# Binding a VOC family protein: worked variants of a 73-residue minibinder

The target is a VOC family protein from Actinomycetota; the sequence shown may be one domain of it.

Target sequence: MMQPVVHLELHTRDTASARDMFAELCGWRVEEIRLGAASYLAVELGGRHGGLGGGLVACAADRPTWVPYVGVRCVEETTDRARDLGATVLLEPREGRNGWRSVVSTVQGGEIAFWQPRPATGRRGR

Starting binder sequence: MKKYIFEENKKENTLKEFNEDGNLLLTIHYEEDGGYYIEFSDYTKEKGISEDYLKFIFKRFMFAALYLEDLQN

Backbone model:
């Protein structure tokens, strides 16, 4: 079964420089979303609305890294398979309010995140 | 650069998103069984925003919330 990339996140030491570079080069737009003192830089990647979204995250590493998020049905199962295939698990499946996430590192392609969203539910009687 | 503001209400178990003018765009309601649902504001509905754009706003909202939740842990 083919599992889609659902989000693409750039980890870099200088998010402002990356924002400016890719706005000039690709026309990408960056939006800041603030919660209290923290913020996230969401990136509008090209294409139609409803397509792939992106993000920019500050990271201390020497080299910037693109991290894809792959949507999966069961993050625990996928993480176990990745481990069996030789990947190093950097973040075991963690449950959050919006879903589950894990992160693995592969020698073939670097870091990849697995994402299992919670199912949306409608409120009856609305 | 456009800015959006999340507001969490732990008592109501909701996460709201506002634009920089203070208009509410949407609310995520988290349920005890682990589900959630989305309520779009009257402001968002009255703007005539397309279904495709609403899906984009939701995706942006979900991954921003994921990151910001991780910072709190």
């Amino acid at each position: 079964m083919m599992q889609p990339v659902v989000h693409l996140e750039l980890h870099t030491r200088d998010t402002a420089s990356a924002r400016d570079m890719f706005a000039e080069l690709c026309g990408w737009r960056v939006e800041e979303i603030r919660l209290g003192a923290a913020s996230y830089l969401a990136v509008e990647l090209g294409g139609r609305h409803g397509g792939l979204g992106g993000g920019l995250v500050a990271c201390a590493a020497d080299r910037p890294t693109w991290v894809p998020y792959v949507g999966v049905r069961c993050v625990e199962e996928t993480t176990d398979r990745a481990r069996d295939l030789g990947a190093t698990v950097l973040l075991e499946p963690r449950e959050g309010r919006n879903g589950w996430r894990s992160v693995v590192s592969t020698v073939q392609g670097g870091e990849i995140a697995f994402w299992q969203p919670r199912p949306a539910t409608g409120r009856r009687g609305r | 650069m456009k800015k959006y503001i999340f507001e969490e209400n732990k008592k109501e178990n909701t996460l709201k998103e506002f634009n920089e003018d203070g208009n509410l765009l949407l609310t995520i309601h988290y349920e005890e069984d682990g589900g959630y649902y989305i309520e779009f504001s009257d402001y968002t509905k009255e703007k005539g925003i397309s279904e495709d754009y609403l899906k984009f706003i939701f995706k942006r909202f979900m991954f921003a919330a994921l990151y910001l939740e991780d910072l709190q842990n």

Structures and outcomes alike are computed: a structure prediction model's scoring of the interface, not a laboratory assay, decides whether a variant counts as better or worse, and whether any of these designs really binds is unknown.

## 1. Variant A64H

The starting design is the current lead. What happens when the small alanine at binder position 64, in helix 2, becomes histidine through the substitution A64H?

Result: A64H is predicted to be harmless, with no real change, so the lead stays as it is. A64 packs on the target's I33 and Y40, while H64 keeps only Y40. Nearby, the binder's F61 picks up I33 and L35, but Y4 loses I33 and F6 loses L35. These exchanges plausibly cancel out: the larger ring fits, but brings no net apolar contact.

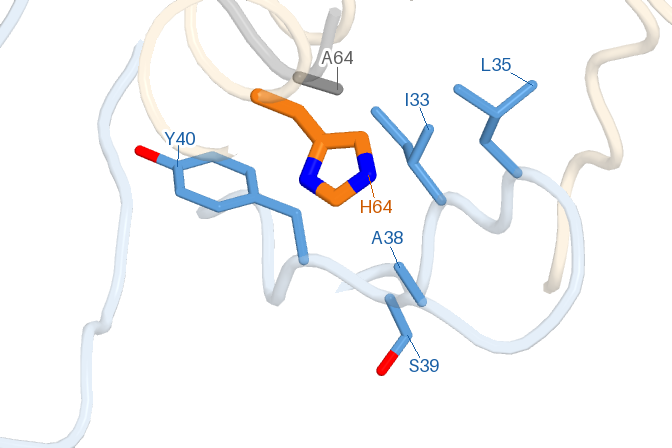
Close-up of A64H, with the old side chain in gray, the new one in orange and target residues I33, L35, A38, S39 and Y40 in blue. Dashes in these pictures mark polar contacts in a single prediction; only those that persist from model to model count as bonds in the text.

## 2. Variant E7R

Binder residue E7 lies in strand 1. Does reversing its charge with the substitution E7R matter?

Result: The calculation sees no meaningful difference, and the lead is unchanged. E7 only grazes the target's L35, and R7 has no lasting contact with the target at all. A side chain with so little to do at the interface can probably change charge at little cost.

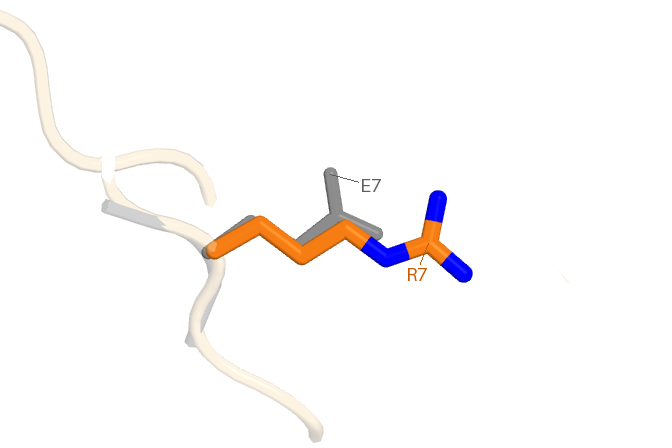
Close-up of E7R, where no target residue is close enough to be drawn.

## 3. Variant E8I

One residue along strand 1, the binder's E8 is also acidic. How does the design respond to the substitution E8I, which trades charge for a branched apolar side chain?

Result: E8I is predicted to improve binding, and it becomes the current lead. E8 forms a salt bridge with the target's R97. I8 gives that up and packs on the target's L35 and R97 instead. The binder's E69, in helix 2, now forms a salt bridge with R97, though it loses its packing on G96. A likely reading is that isoleucine adds apolar contact at L35 while E69 supplies the negative charge R97 can pair with.

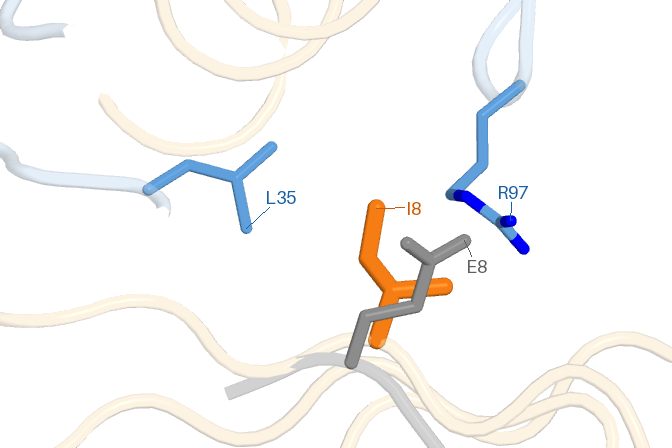
Close-up of E8I, with target residues L35 and R97.

## 4. Variant K55Q

Binder residue K55 is in helix 2. Does the design need its positive charge, or will the neutral substitution K55Q do as well?

Result: K55Q is predicted to be harmless, and E8I remains the lead. Neither K55 nor Q55 keeps a steady contact with the target. The flat outcome fits a position that takes no direct part in the interface.

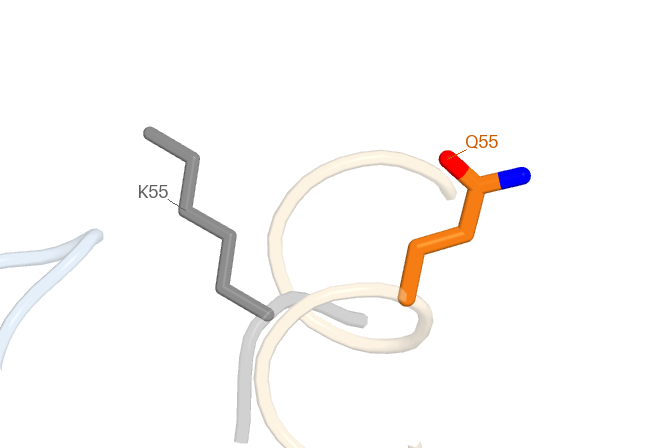
Close-up of K55Q, with the old binder laid onto the new pose and no target residue close enough to be drawn.

## 5. Variant K10W, K59N

Two lysines change together: K10W in a binder loop and K59N in helix 2. Can the design spare both?

Result: The pair is predicted to be harmful, with a large loss, and is not carried forward. In the lead, K10 barely reaches the target's R97, whereas the K59 side chain hydrogen-bonds to the backbone of the target's G50 and G51. With both substitutions, the model no longer places the binder confidently, so the new residues' contacts cannot be read. Asparagine is shorter than lysine and may not reach those glycines, but the two changes are not separated and neither can be blamed alone.

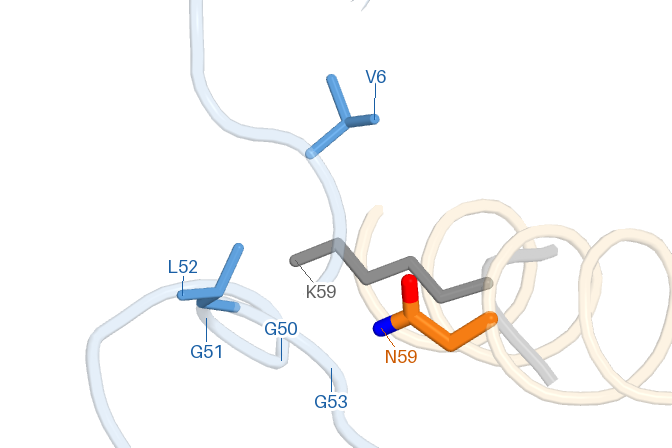
Close-up of K59N, with target residues V6, G50, G51, L52 and G53.

## 6. Variant F63D, Y67W

Two aromatic residues of helix 2 are changed at once, by F63D and Y67W. Is an acid tolerated at the first, and a larger ring at the second?

Result: This variant is strongly disfavored by the calculation, and the lead stands. F63 packs on the target's H7, Y69 and W115; Y67 packs on Y40 and V57. After the double substitution no reliable placement remains. Putting a charged aspartate among aromatic target residues is a plausible cause, yet the contribution of Y67W is unknown.

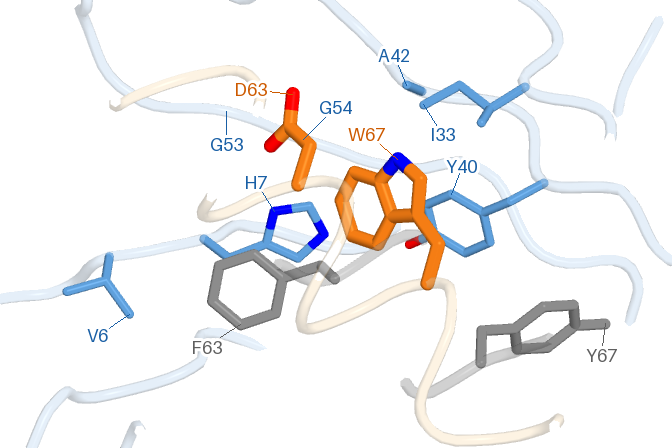
Close-up of Y67W and F63D, with target residues V6, H7, I33, Y40, A42, G53 and G54.

## 7. Variant L15K

Binder residue L15 sits in strand 2. What follows if this apolar side chain becomes a charged one, through L15K?

Result: A large predicted loss follows, and L15K is dropped. The surprise is how little L15 does at the interface: it only just touches the target's R97. The model cannot settle on a pose for the variant. Lysine does bring a second positive charge near R97, but so slight a contact does not explain so large an effect.

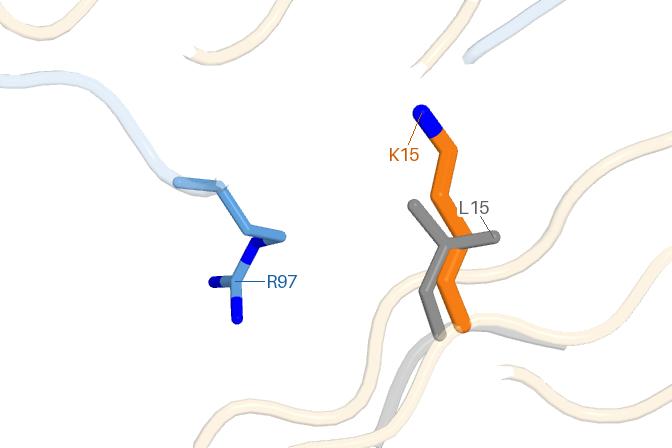
Close-up of L15K, with the variant laid onto the earlier design's pose and target residue R97.

## 8. Variant K3P

Binder residue K3 belongs to strand 1. Can the strand accept proline there, as in K3P?

Result: K3P is predicted to bind far more weakly, so the lead is kept. The K3 side chain has only marginal contact with the target's E32, but its neighbors K2 and Y4 form backbone-to-backbone hydrogen bonds with E32, and Y4 also with R34. The variant has no trustworthy pose. Proline lacks a backbone N-H and fits strands poorly, so it may disturb this pairing.

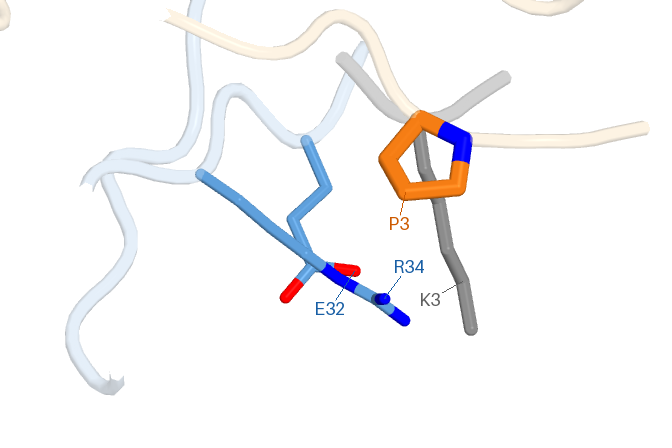
Close-up of K3P, with target residues E32 and R34.

## 9. Variant Y4K

Next along strand 1 is the binder's Y4. Would a lysine serve in place of this aromatic residue, in the substitution Y4K?

Result: No; Y4K is predicted to impair binding severely, and the lead does not change. Y4 packs on the target's E31 and I33, and its backbone hydrogen-bonds to the backbone of E32 and R34. With lysine, confidence in the docked position is lost. Lysine could in principle attract the acidic E31, but it cannot replace the tyrosine's aromatic surface against I33, which may be the greater need.

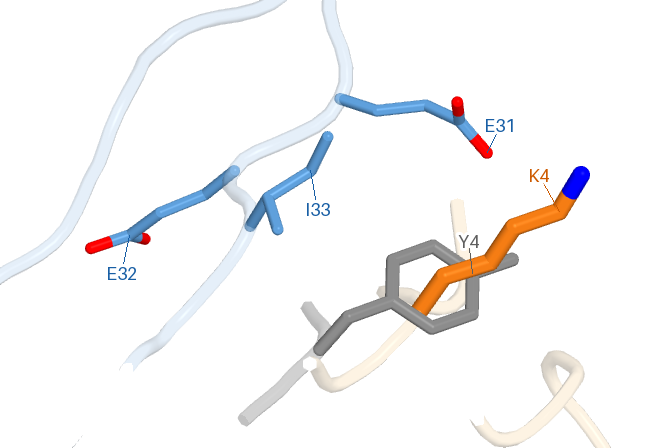
Close-up of Y4K, with target residues E31, E32 and I33.

## 10. Variant E39K

Binder residue E39 is in strand 4. What does the charge reversal E39K do?

Result: Nothing of note is predicted, and the lead remains in place. E39 has no steady target contact; K39 packs on the target's G125. One extra contact with a glycine, which has no side chain of its own to offer, is apparently too little to count.

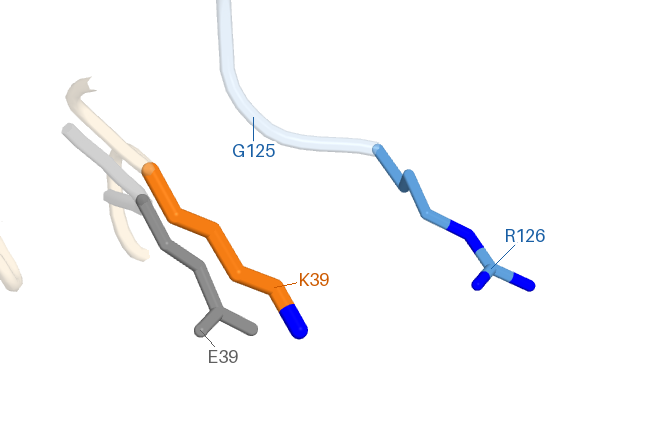
Close-up of E39K, with target residues G125 and R126.

## 11. Variant M62Q

Binder residue M62 lies in helix 2. Is its apolar side chain better than the polar one introduced by M62Q?

Result: The calculation favors M62Q, a plain gain, and the current lead now carries E8I and M62Q. M62 packs on the target's N98 and W115 and makes a backbone hydrogen bond to N98; Q62 keeps only the packing on W115. Elsewhere, the binder's N13 gains a hydrogen bond to R97, while I8 loses its packing on R97 and E69 its hydrogen bond to the R97 backbone. With more contacts lost than gained, the list does not explain the improvement.

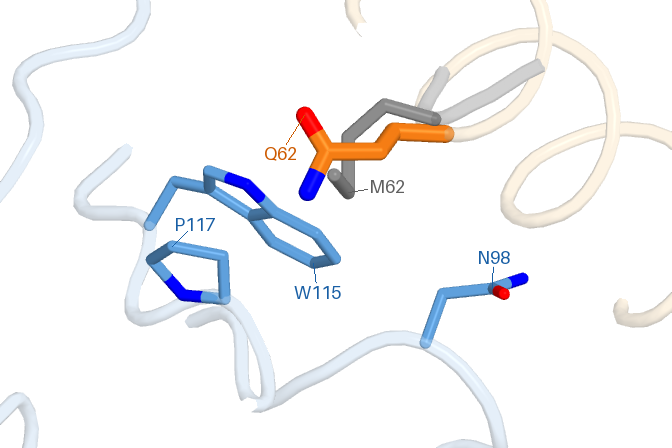
Close-up of M62Q, with target residues N98, W115 and P117.

## 12. Variant F58P, R60S

Two more helix 2 residues change together, through F58P and R60S. Does the helix still present a workable interface?

Result: The prediction is a heavy loss, and the lead is retained. F58 has no steady target contact, but R60 forms a salt bridge with the target's E31 and packs on I33. The variant yields no dependable pose. Proline tends to break helices, and serine cannot carry arginine's charge; either could be responsible, and the pair does not tell them apart.

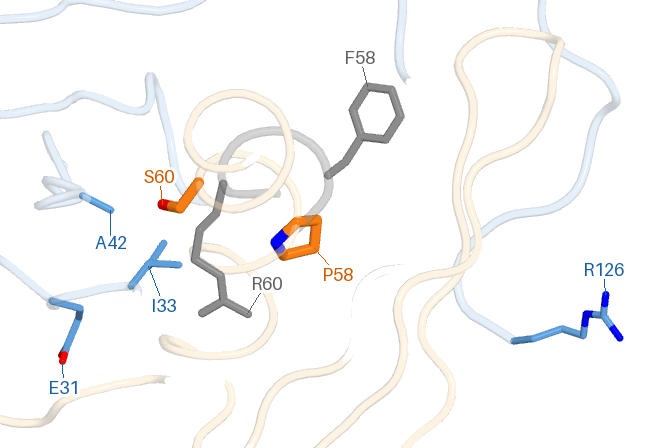
Close-up of R60S and F58P, with target residues E31, I33, A42 and R126.

## 13. Variant G35W, A65G

Here G35W puts a large ring into strand 4 of the binder, while A65G trims helix 2. Is there room for the exchange?

Result: Apparently not: the variant is predicted to be very harmful and goes no further. G35 lightly touches the target's P119 and T121, and A65 lightly touches N98. No firm position for the binder survives. Tryptophan's bulk could crowd the strand, and glycine could loosen the helix, but the two effects are not isolated.

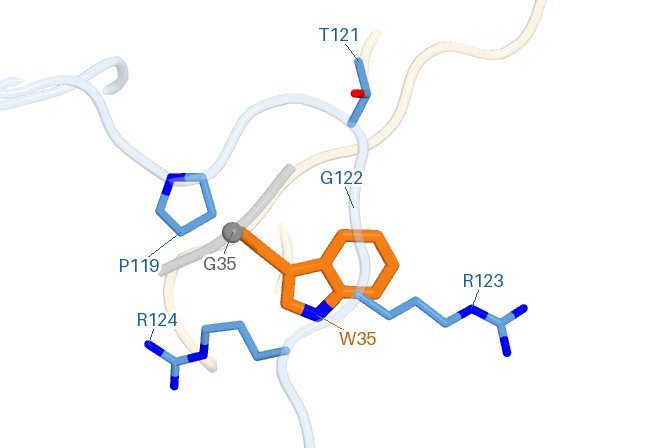
Close-up of G35W, with target residues P119, T121, G122, R123 and R124.

## 14. Variant N13D

The lead's N13, in strand 2, hydrogen-bonds to the target's R97. Does the full negative charge of N13D do better?

Result: It makes no real predicted difference, and N13 stays. D13 turns the hydrogen bond into a salt bridge with R97, and the binder's F61 gains packing on N98. Since E69 can also offer R97 a negative charge, a second acid may add little.

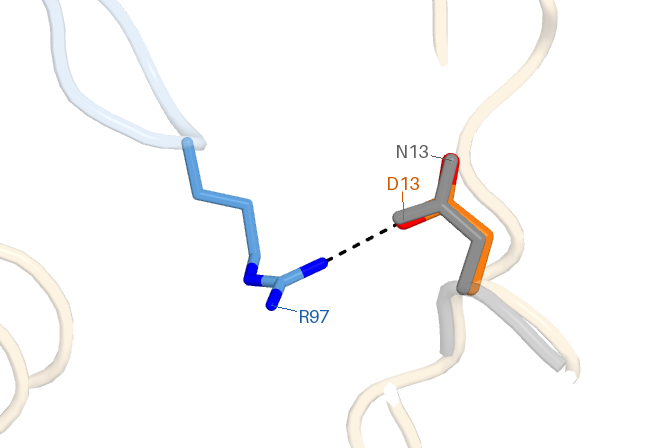
Close-up of N13D, with target residue R97.

## 15. Variant Y30L

Binder residue Y30 is in strand 3. Can leucine, apolar but not aromatic, stand in for it as Y30L?

Result: Y30L brings a large predicted loss, so the lead is untouched. The Y30 side chain packs on the target's R97 and N98 and hydrogen-bonds to N98. Once it is leucine, the model offers no convincing pose. Leucine has neither the hydroxyl nor the ring, which probably makes it a poor substitute beside such polar neighbors.

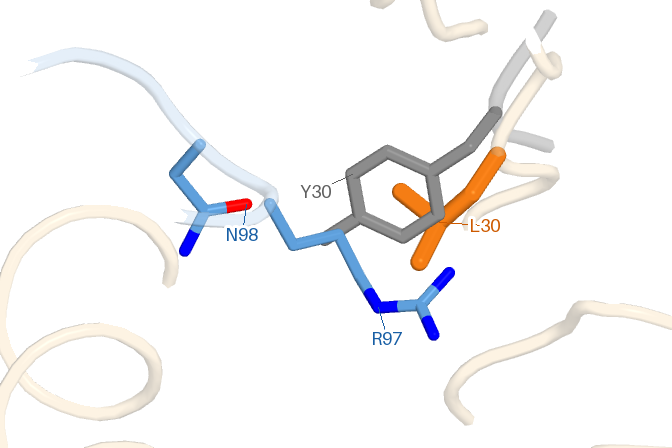
Close-up of Y30L, with target residues R97 and N98.

## 16. Variant F56W, L66F

Two helix 2 positions gain larger aromatic side chains together: F56W and L66F. Does the target have space for them?

Result: The variant is predicted to bind much more tightly, and it becomes the current lead, adding both substitutions to E8I and M62Q. F56 packs on the target's E31 and E44; W56 keeps both, adds A42 and V43, and hydrogen-bonds to E31. L66 packs on R101 and W115; F66 keeps those and adds G96 and G99. Broader aromatic surface plausibly helps at both sites, though their shares of the gain are not separated.

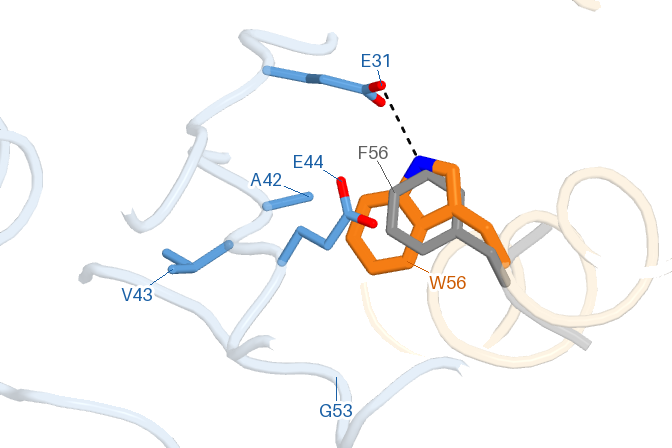
Close-up of F56W, with target residues E31, A42, V43, E44 and G53.

## 17. Variant A65S, Q72N

Two small changes in helix 2 come together: A65S adds a hydroxyl, and Q72N shortens a side chain. Are they as mild as they look?

Result: They are predicted to be strongly harmful, and the lead is kept. S65 gains a hydrogen bond to the target's N98. Q72 packs on L35, whereas the shorter N72 barely reaches L35 and A38. Other binder residues gain contacts: F61 with N98, A64 with I33, and E69 with the R97 backbone. The lost packing at L35 may matter, but the contacts do not account for so large a drop.

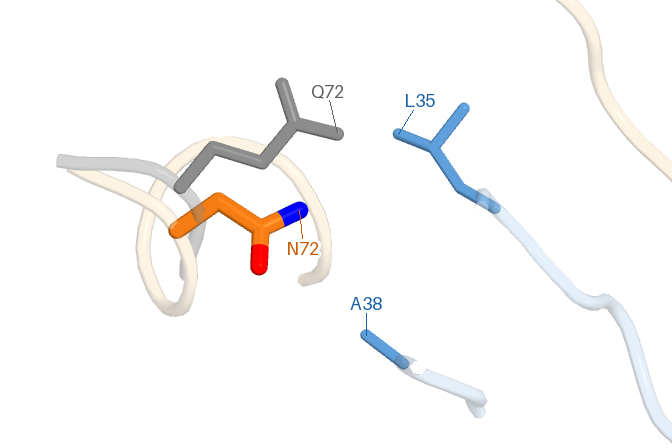
Close-up of Q72N, with target residues L35 and A38.

## The best design

The best design overall is the starting binder with E8I, M62Q, F56W and L66F. Its predicted interface is confident, and it is predicted to be far better than the start.

Final binder sequence: MKKYIFEINKKENTLKEFNEDGNLLLTIHYEEDGGYYIEFSDYTKEKGISEDYLKWIFKRFQFAAFYLEDLQN

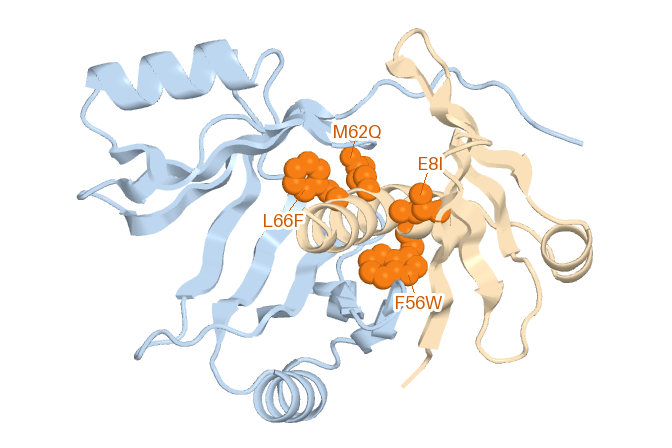
The whole final complex, with the target in pale blue, the binder in pale orange and the side chains that differ from the start as orange spheres.

## What this target wants from a binder

The predictions favor a binder that lays strand 1 along the target's E32 and R34 and packs helix 2 over the apolar and aromatic patches beside them. In strand 1, keep tyrosine at 4, avoid proline at 3, and prefer isoleucine to glutamate at 8, where it meets L35.

On helix 2, large aromatics at 56 and 66 are favored as a pair. F63 and Y67 cover H7, Y69, W115, Y40 and V57; avoid the F63D and Y67W combination, with an acid at 63 the likelier fault. Glutamine is favored over methionine at 62, for reasons the contacts leave open. R60 pairs with E31 and K59 reaches the glycine loop, so both are worth keeping, though each was tested only alongside another change. The same doubt covers positions 65 and 72.

Around R97 and N98, keep tyrosine at 30. R97 is well served by E69, and N13 does as well as aspartate, so piling on acids is not favored. Leave L15 apolar rather than making it lysine.

Positions 7, 39, 55 and 64 tolerated the single changes tried, which makes them the freer places to vary.